# Reading a minibinder interface on DarP

A lone phenylalanine sat among arginines, glutamines and glutamates on the mostly helical protein surface explored here. The target was the dual-action ribosomal maturation protein DarP from Solimonas, possibly just one domain of it, and the binder was a 67-residue miniprotein. All structures and binding outcomes were computed, not measured.

Target: MLSFRPIMRRRKDPDFNPDEFYAGPSKSQVKRDMLGLQEMGTALGELPQERLDALEMDERLREAFVELKRLKNGEARRRHMQFIGKLLRDEDPEPFQRALADYKQGQTRAVQTLQELERWRQRLLADDKGLAAWLEAYPASDTPAFRKLVERARHELADDEEHGRGGSKGPYYRELFQAVREVLQKKDG

Starting binder: MARKLTPEEVERAAADYLDSFREKYAEVFEKIQGVPLRDDPRGQRDLDQEAAQFLAEFLASLEEASR

Here is the predicted structure of the unmutated complex.
């Protein structure tokens, strides 16, 4: 049933009737909001305590995060995280969301860089389309030394597979990673 | 208003933060390179560079939050 009776909100303490209150969240929205708070509480629990101490929060919530760090495993920890999620309901979420974004962005950026280097290495090893894409993006890296390194890394990889060394990563394969890294680091400067 | 952290609290937060970062980096490095980071001196130097950048950003974030 589509419920579309609009309700003008003029009141502070009414007899609440869920079927007539459109300003409030739906049953599905309440469930999604609680899952979001539980996820935020879990992520905040991964922050260093000193980072949490720099945030303003109710003292009960602060004590709950301290206790969470003492809980190592299992059902007790999970129940405590649900309790933190309930306490977070009474907090302004914006400072916590910002703290999490800052913390995760640092970790994510370094890991994303490592994965980007690997994606480029695989593209360079795979074919000349990958090399062309790389040289279009980083034209200053188009040198005989770099092209020779790519060729040697491709030959090394093929030779290792032919001789049953496919589990090992050879020196040209590893050197290509470093060459790509150096190019990307100079662009940041 | 966020409270200011003592130098000791900053040092402890930085240490815990770096430990978590190093563990994640080492996990991904091993998947990509096929060897543990502890066995790759070049990778260890690269991690140290990333850790220094990461720490600088973390400390800047703490200074901003304590205003």
């Amino acid at each position: 049933m589509l419920s579309f009776r609009p309700i003008m909100r003029r009141r502070k303490d009414p007899d609440f009737n869920p079927d007539e209150f459109y300003a409030g969240p739906s049953k599905s929205q309440v469930k999604r909001d609680m899952l979001g708070l539980q996820e935020m509480g879990t992520a905040l629990g991964e922050l260093p305590q000193e980072r949490l101490d720099a945030l303003e929060m109710d003292e009960r919530l602060r004590e709950a995060f301290v206790e969470l760090k003492r809980l190592k495993n299992g059902e007790a920890r999970r129940r405590h995280m649900q309790f933190i999620g309930k306490l977070l309901r009474d907090e302004d979420p914006e400072p916590f969301q910002r703290a999490l974004a800052d913390y995760k962005q640092g970790q994510t950026r370094a890991v994303q860089t490592l994965q980007e280097l690997e994606r480029w290495r695989q593209r360079l090893l795979a074919d000349d389309k990958g090399l062309a894409a790389w040289l279009e993006a980083y034209p200053a890296s188009d040198t005989p030394a770099f092209r020779k390194l790519v060729e040697r890394a491709r030959h090394e990889l093929a030779d290792d597979e032919e001789h049953g060394r496919g589990g090992s990563k050879g020196p040209y394969y590893r050197e290509l990673f470093q060459a790509v890294r150096e190019v990307l680091q100079k662009k940041d400067g | 208003m966020a409270r200011k952290l003592t130098p000791e609290e900053v040092e402890r937060a930085a240490a815990d933060y770096l430990d978590s970062f190093r563990e994640k980096y080492a996990e991904v490095f091993e998947k990509i390179q096929g060897v543990p980071l502890r066995d790759d001196p070049r990778g260890q130097r690269d991690l140290d560079q990333e850790a220094a950048q990461f720490l600088a950003e973390f400390l800047a974030s703490l200074e901003e939050a304590s205003r």

Substitutions always refer to the binder. Each mutant was built on, and compared with, the current lead, meaning the best design up to that point. The starting binder had no reliably modelled placement on the target.

## 1. D40P

With D40P engineered into the binder, the target was predicted to find it a looser partner. Proline removed a charge and restricted a loop, but neither version docked convincingly, so no contacts could explain the drop. The starting design stayed.

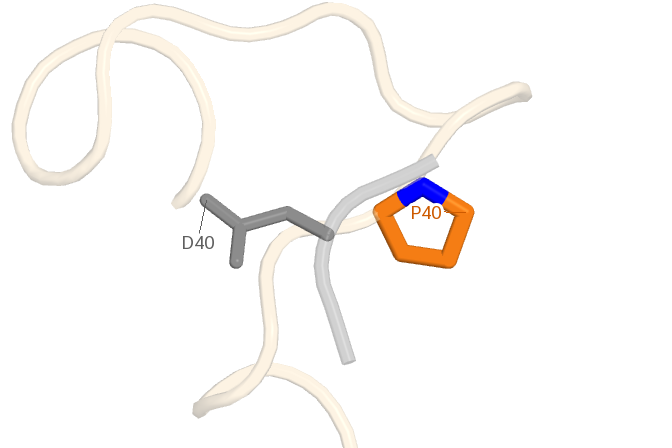
D40P, with the old binder overlaid on the new pose, the old side chain gray and the new one orange; target residues, blue in other close-ups, are too distant to appear. Each close-up shows one of several predicted models, with close polar atoms joined by dashes; the discussion ignores those that don't recur across predictions.

## 2. D16A/Q49E

The predicted binding call on D16A/Q49E was an improvement, and a defined pose emerged. On helix 1, A16 rested against target P48. On helix 2, E49 formed a salt bridge with target R181 and a hydrogen bond to target Q185. A small nonpolar group suits a proline ring and an acid suits an arginine, though neither substitution was tested alone. This became the current lead.

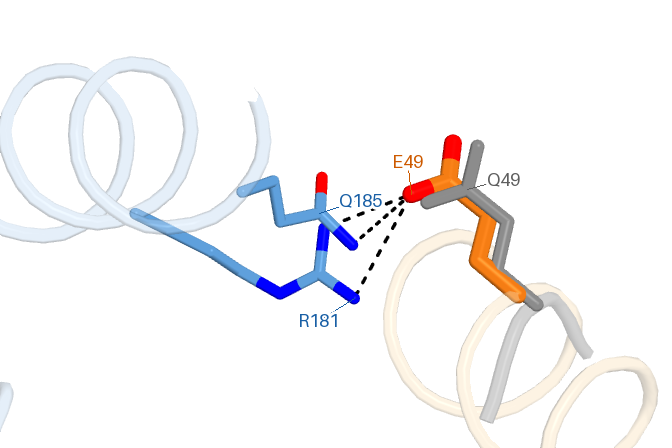
Q49E beside target R181 and Q185.

## 3. A2P/E64A

With A2P/E64A in place, the binder far outperformed the current lead in the prediction. A2, in the N-terminal loop, had grazed target L55 and E56, whereas P2 made no lasting contact. Position 64, on helix 2, made none before or after.

Elsewhere, binder Y17 left target P48 for D102 and the backbone of A99, and binder F21 met target R109. The benefit was presumably indirect, perhaps a better seating of helix 1. Both substitutions were kept.

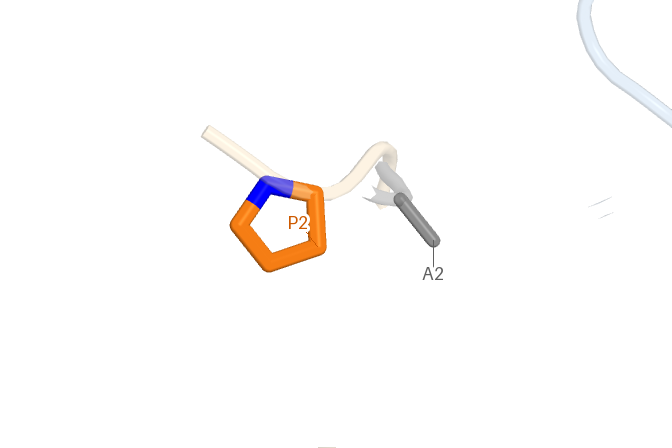
A2P, with the old binder overlaid on the new pose and no target residue near enough to draw.

## 4. K24E/V35R

In the K24E/V35R variant, the modelled association was much weaker than in the current lead. K24, on helix 1, had lain across target Q107, A110 and V111, while loop residue V35 had no persistent partner. The mutant lost any dependable pose and was dropped, with either substitution a possible cause.

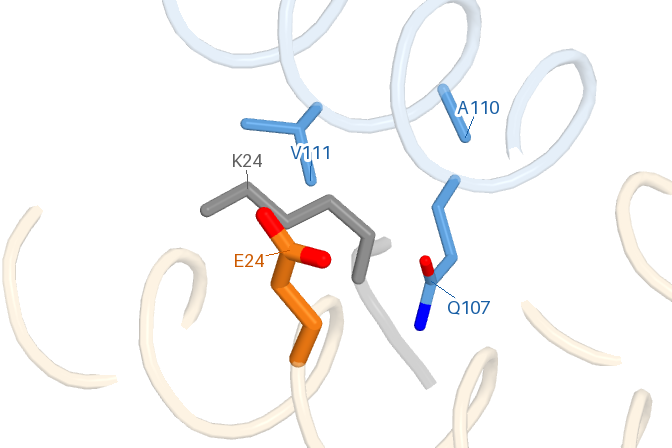
K24E with target Q107, A110 and V111.

## 5. V28A

V28A seemed to hurt predicted binding badly. V28, on helix 1, had nestled against target V111 and L114, and with alanine the binder no longer docked reliably. This hydrophobic patch probably needed the reach of valine's branched side chain. V28 stayed.

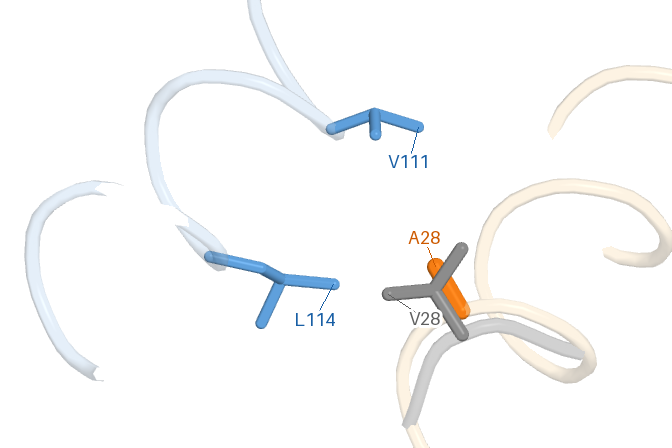
V28A next to target V111 and L114.

## 6. E9Q/V35M

Given E9Q/V35M, the binder was expected to be a far looser partner. On helix 1, E9 had leaned on target A54, while Q9 only brushed target E50. In the loop, M35 reached target R174, where valine had held no contact. The new contact did not rescue the pair, and it was discarded.

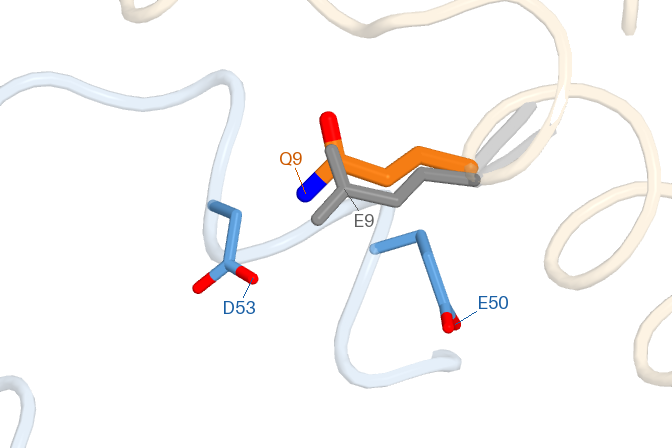
E9Q near target E50 and D53, with the old binder overlaid on the new pose.

## 7. K24E

For K24E alone, the computed call was a sharp weakening. The contacts with target Q107, A110 and V111 vanished along with the defined pose, so V35R was not needed for the collapse in mutant 4. In this lead, lysine's long aliphatic stem plausibly covered a surface that the shorter, acidic glutamate could not. K24 was retained.

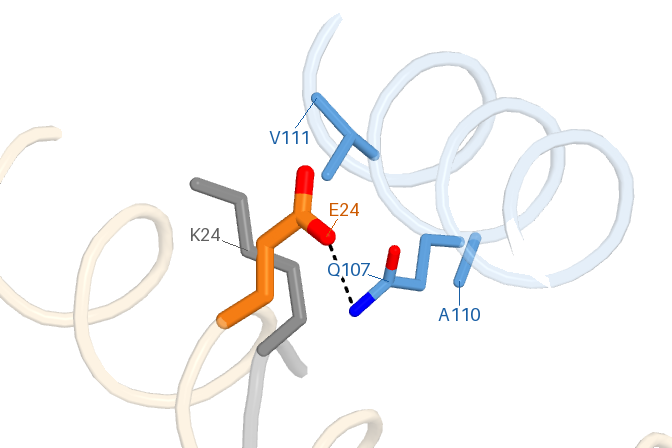
K24E, as a single substitution, with target Q107, A110 and V111.

## 8. Y25F/F29V

Carrying Y25F/F29V, the binder fell far short of the current lead in the model. On helix 1, Y25 had covered target A110 and L114, and F29 had just skimmed L114. The mutant had no trustworthy placement. Losing the hydroxyl, losing the bulk at 29, or both could have been responsible, and neither substitution was kept.

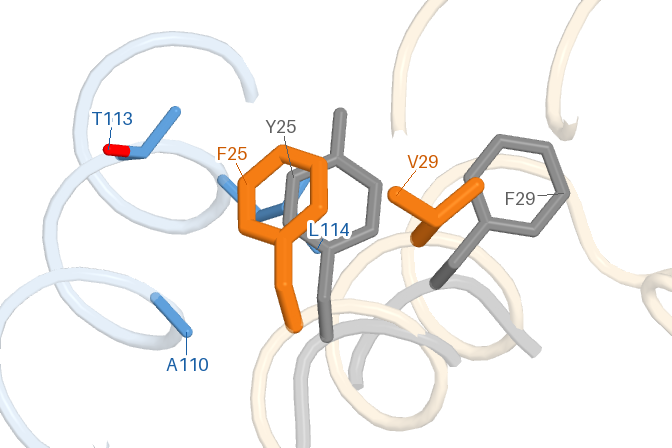
Y25F/F29V overlaid on the earlier design's pose, near target A110, T113 and L114.

## 9. E49V/F54Y

In the E49V/F54Y variant, predicted binding was much weaker. On helix 2, E49 had paired with target R181, and F54 had lain over target G106 and R109. Valine cannot make that salt bridge, and tyrosine's hydroxyl may have crowded a close fit over the glycine. No reliable pose remained to separate these ideas, and the lead stood.

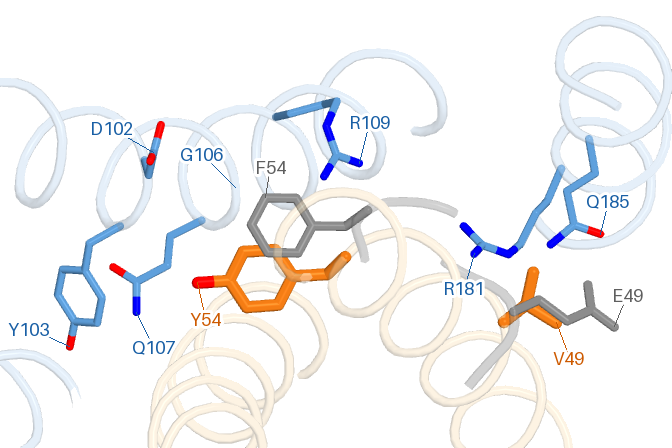
E49V/F54Y with target residues including G106, R109, R181 and Q185.

## 10. L47F

L47F appeared to help computed binding. Neither side chain at this helix 2 position held a contact with the target, but the pose shifted. Binder R12 gained a salt bridge to target E50, binder A13 settled against that same glutamate, and binder F21 met target Q107. Binder Y17 gave up target R51 and the A99 backbone.

The larger ring may have adjusted the binder's own packing and thereby its presentation of helix 1. This became the current lead.

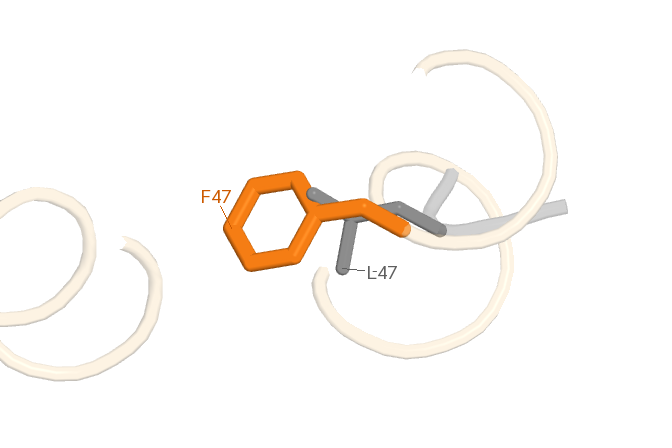
L47F, with no target residue close enough to show.

## 11. A13N/S61Q

With A13N/S61Q built in, the target was predicted to hold the binder far more loosely. N13, on helix 1, kept alanine's contact with target E50 and added target Q49. On helix 2, S61 had hydrogen-bonded to target D102, whereas Q61 merely grazed D102 and R51.

Binder E57 gained a salt bridge to target R109, but binder F21 lost target G106 and binder I32 lost target F177. Larger side chains may have pried the surfaces apart. The pair was rejected.

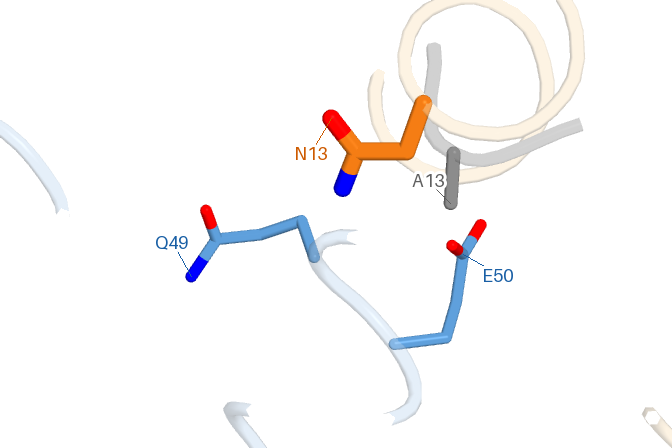
A13N beside target Q49 and E50, with the old binder overlaid on the new pose.

## 12. R12Y/S20R

The modelled call on R12Y/S20R, both in helix 1, was a large loss. Y12 hardly reached target E50, arginine's former salt-bridge partner. R20 bridged to target E46 and lay against Y103, but gave up serine's hydrogen bonds to target Y103 and Q107.

The binder's N-terminus picked up target D53 and E56, while binder F58 lost target P48 and R51 and binder L62 lost target E50. The new salt bridges apparently did not make up for these losses, and the lead was unchanged.

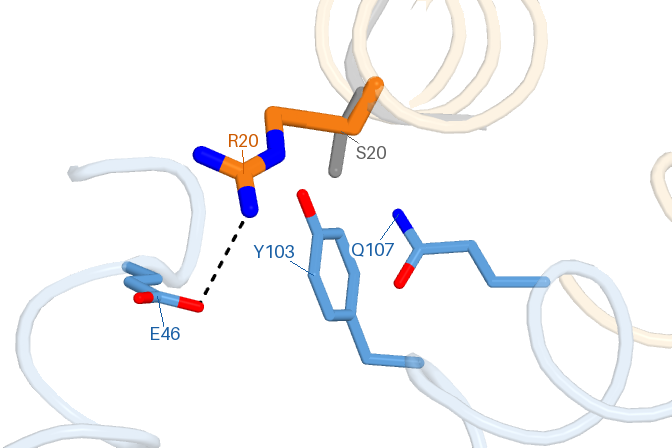
S20R with target E46, Y103 and Q107.

## 13. L62H

With L62H in place, the binder was predicted to trail the current lead by a wide margin. L62, late in helix 2, had pressed against target E50 and R51, while histidine only skimmed target R51 and D102. Binder A13, F54 and F58 also lost contacts, despite a new salt bridge from binder E57 to target R109. Leucine likely suited the aliphatic stems of those charged target residues better than a polar ring did, and it stayed.

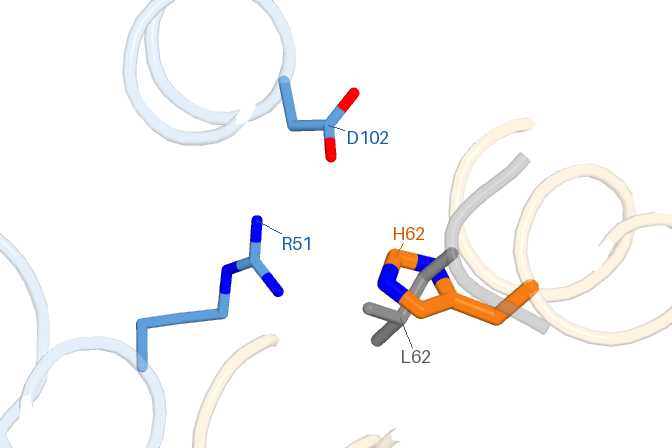
L62H near target R51 and D102, with the old binder overlaid on the new pose.

## 14. R12N/Q33D

In the R12N/Q33D variant, the computed interaction was weaker. Neutral N12 lost the salt bridge to target E50. Toward the other end of helix 1, Q33 had hydrogen-bonded to target R121 and touched F177, and D33 traded both for a salt bridge with target R174. As in mutant 12, removing R12 accompanied a decline, but again it was not isolated. Neither substitution was kept.

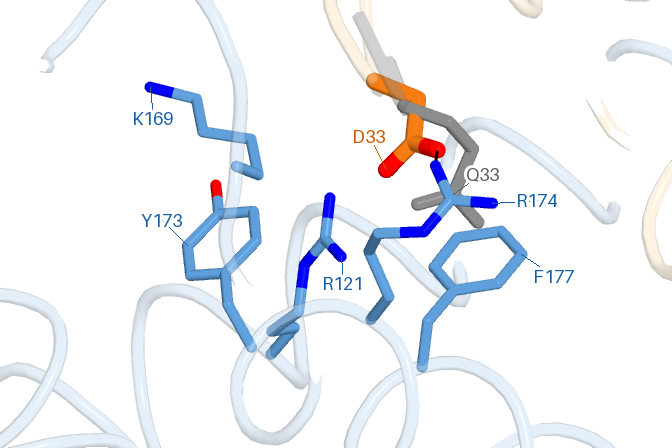
Q33D among target residues including R121, R174 and F177.

## 15. K24E/E49R

K24E/E49R seemed to make little difference to predicted binding. In this lead, K24 only brushed target Q107 and V111, and E24 did likewise. R49 lost the salt bridge to target R181, whose hydrogen bond with the backbone of binder D46 gave way to one with binder Y25.

K24E may have been tolerated because position 24 had become peripheral since L47F, although compensation by E49R could not be excluded. The E49 salt bridge looked dispensable here. The current lead stayed.

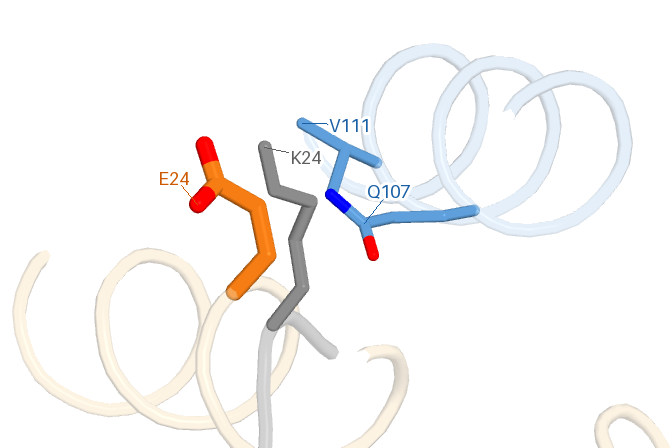
K24E near target Q107 and V111.

## 16. F21Y/K24R

Once F21Y/K24R was introduced, the binder was expected to be a much looser partner. On helix 1, F21 had spanned target G106, Q107 and A110, and Y21 lost Q107. R24 sat more firmly against target V111 than lysine had. A hydroxyl may have fitted poorly on that shallow surface, but these modest contact changes did not explain so large a drop. The mutant was set aside.

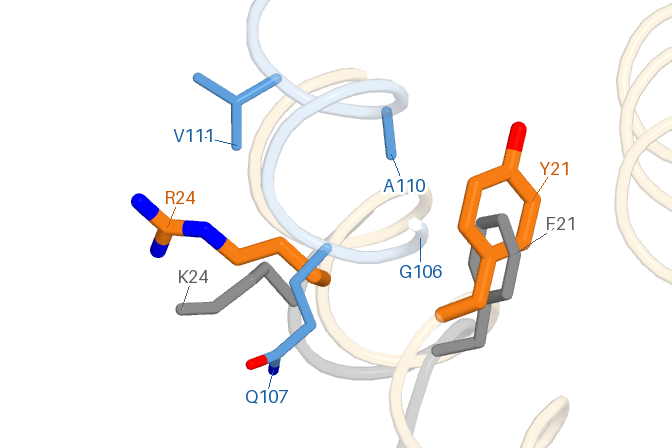
F21Y/K24R with target G106, Q107, A110 and V111.

## 17. F21W/Y25I

The predicted call on F21W/Y25I was weakened binding. W21 kept target Q107 and A110 but lost G106, while I25 kept A110 but lost L114. Binder Q33 gained target R174, and binder D46 lost its backbone hydrogen bond to target R181. Both replacements stayed hydrophobic yet reached less of the target helix, suggesting that shape mattered too. The lead was retained.

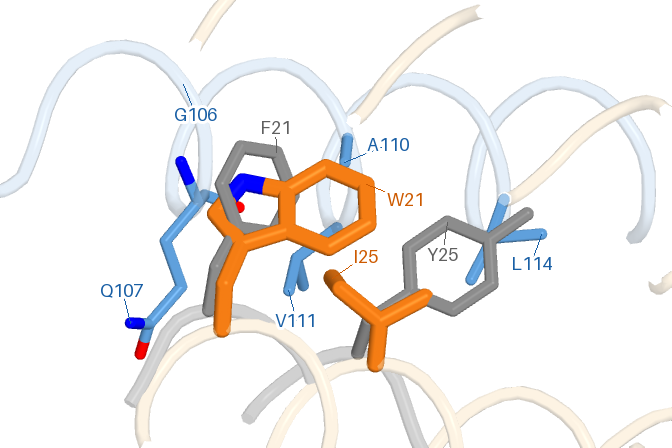
F21W/Y25I against target G106, Q107, A110, V111 and L114.

## What the predictions favored on DarP

The best design was mutant 10, carrying A2P/D16A/L47F/Q49E/E64A. It had a confidently modelled interface and far better predicted binding than the start.

Final binder: MPRKLTPEEVERAAAAYLDSFREKYAEVFEKIQGVPLRDDPRGQRDFDEEAAQFLAEFLASLEAASR

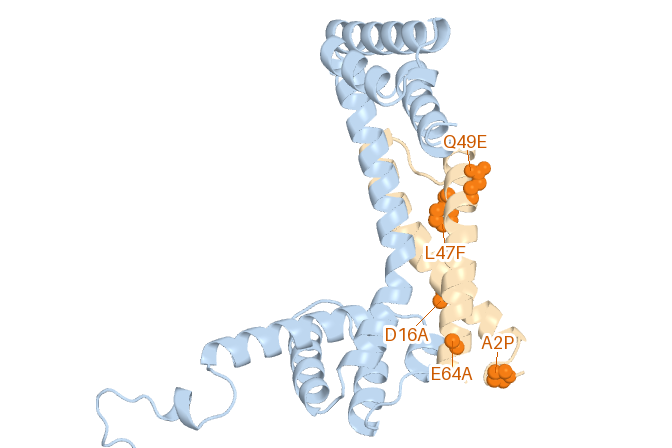
The final complex, with the target pale blue, the binder pale orange and side chains that differ from the start as orange spheres.

The predictions favored a fitted hydrophobic strip along the target helix from G106 to L114. Binder F21 and F54 laid aromatic rings over the glycine, Y25 covered A110 and L114, V28 met V111 and L114, and I32 extended the strip to target F177. Near target P48, E50 and R51, they favored small A13 and A16 alongside bulky nonpolar F58 and L62. Of these positions, only 28 and 62 were tested singly.

Around that strip, the favored design placed binder R12 opposite target E50, and binder D46, E49 and E50 around target R181, though E49 appeared replaceable. Binder S20 hydrogen-bonded to target Y103 and Q107, S61 to target D102, and Q33 to target R121. Positions without direct contacts counted too, as L47F and A2P/E64A showed.

The models argued against shrinking V28, putting a polar ring at 62, or using an acid at 24 while that position lay against the target. More tentatively, they disfavored reshaping the aromatics, enlarging the serines or removing R12. New salt bridges did not rescue mutants that lost close packing.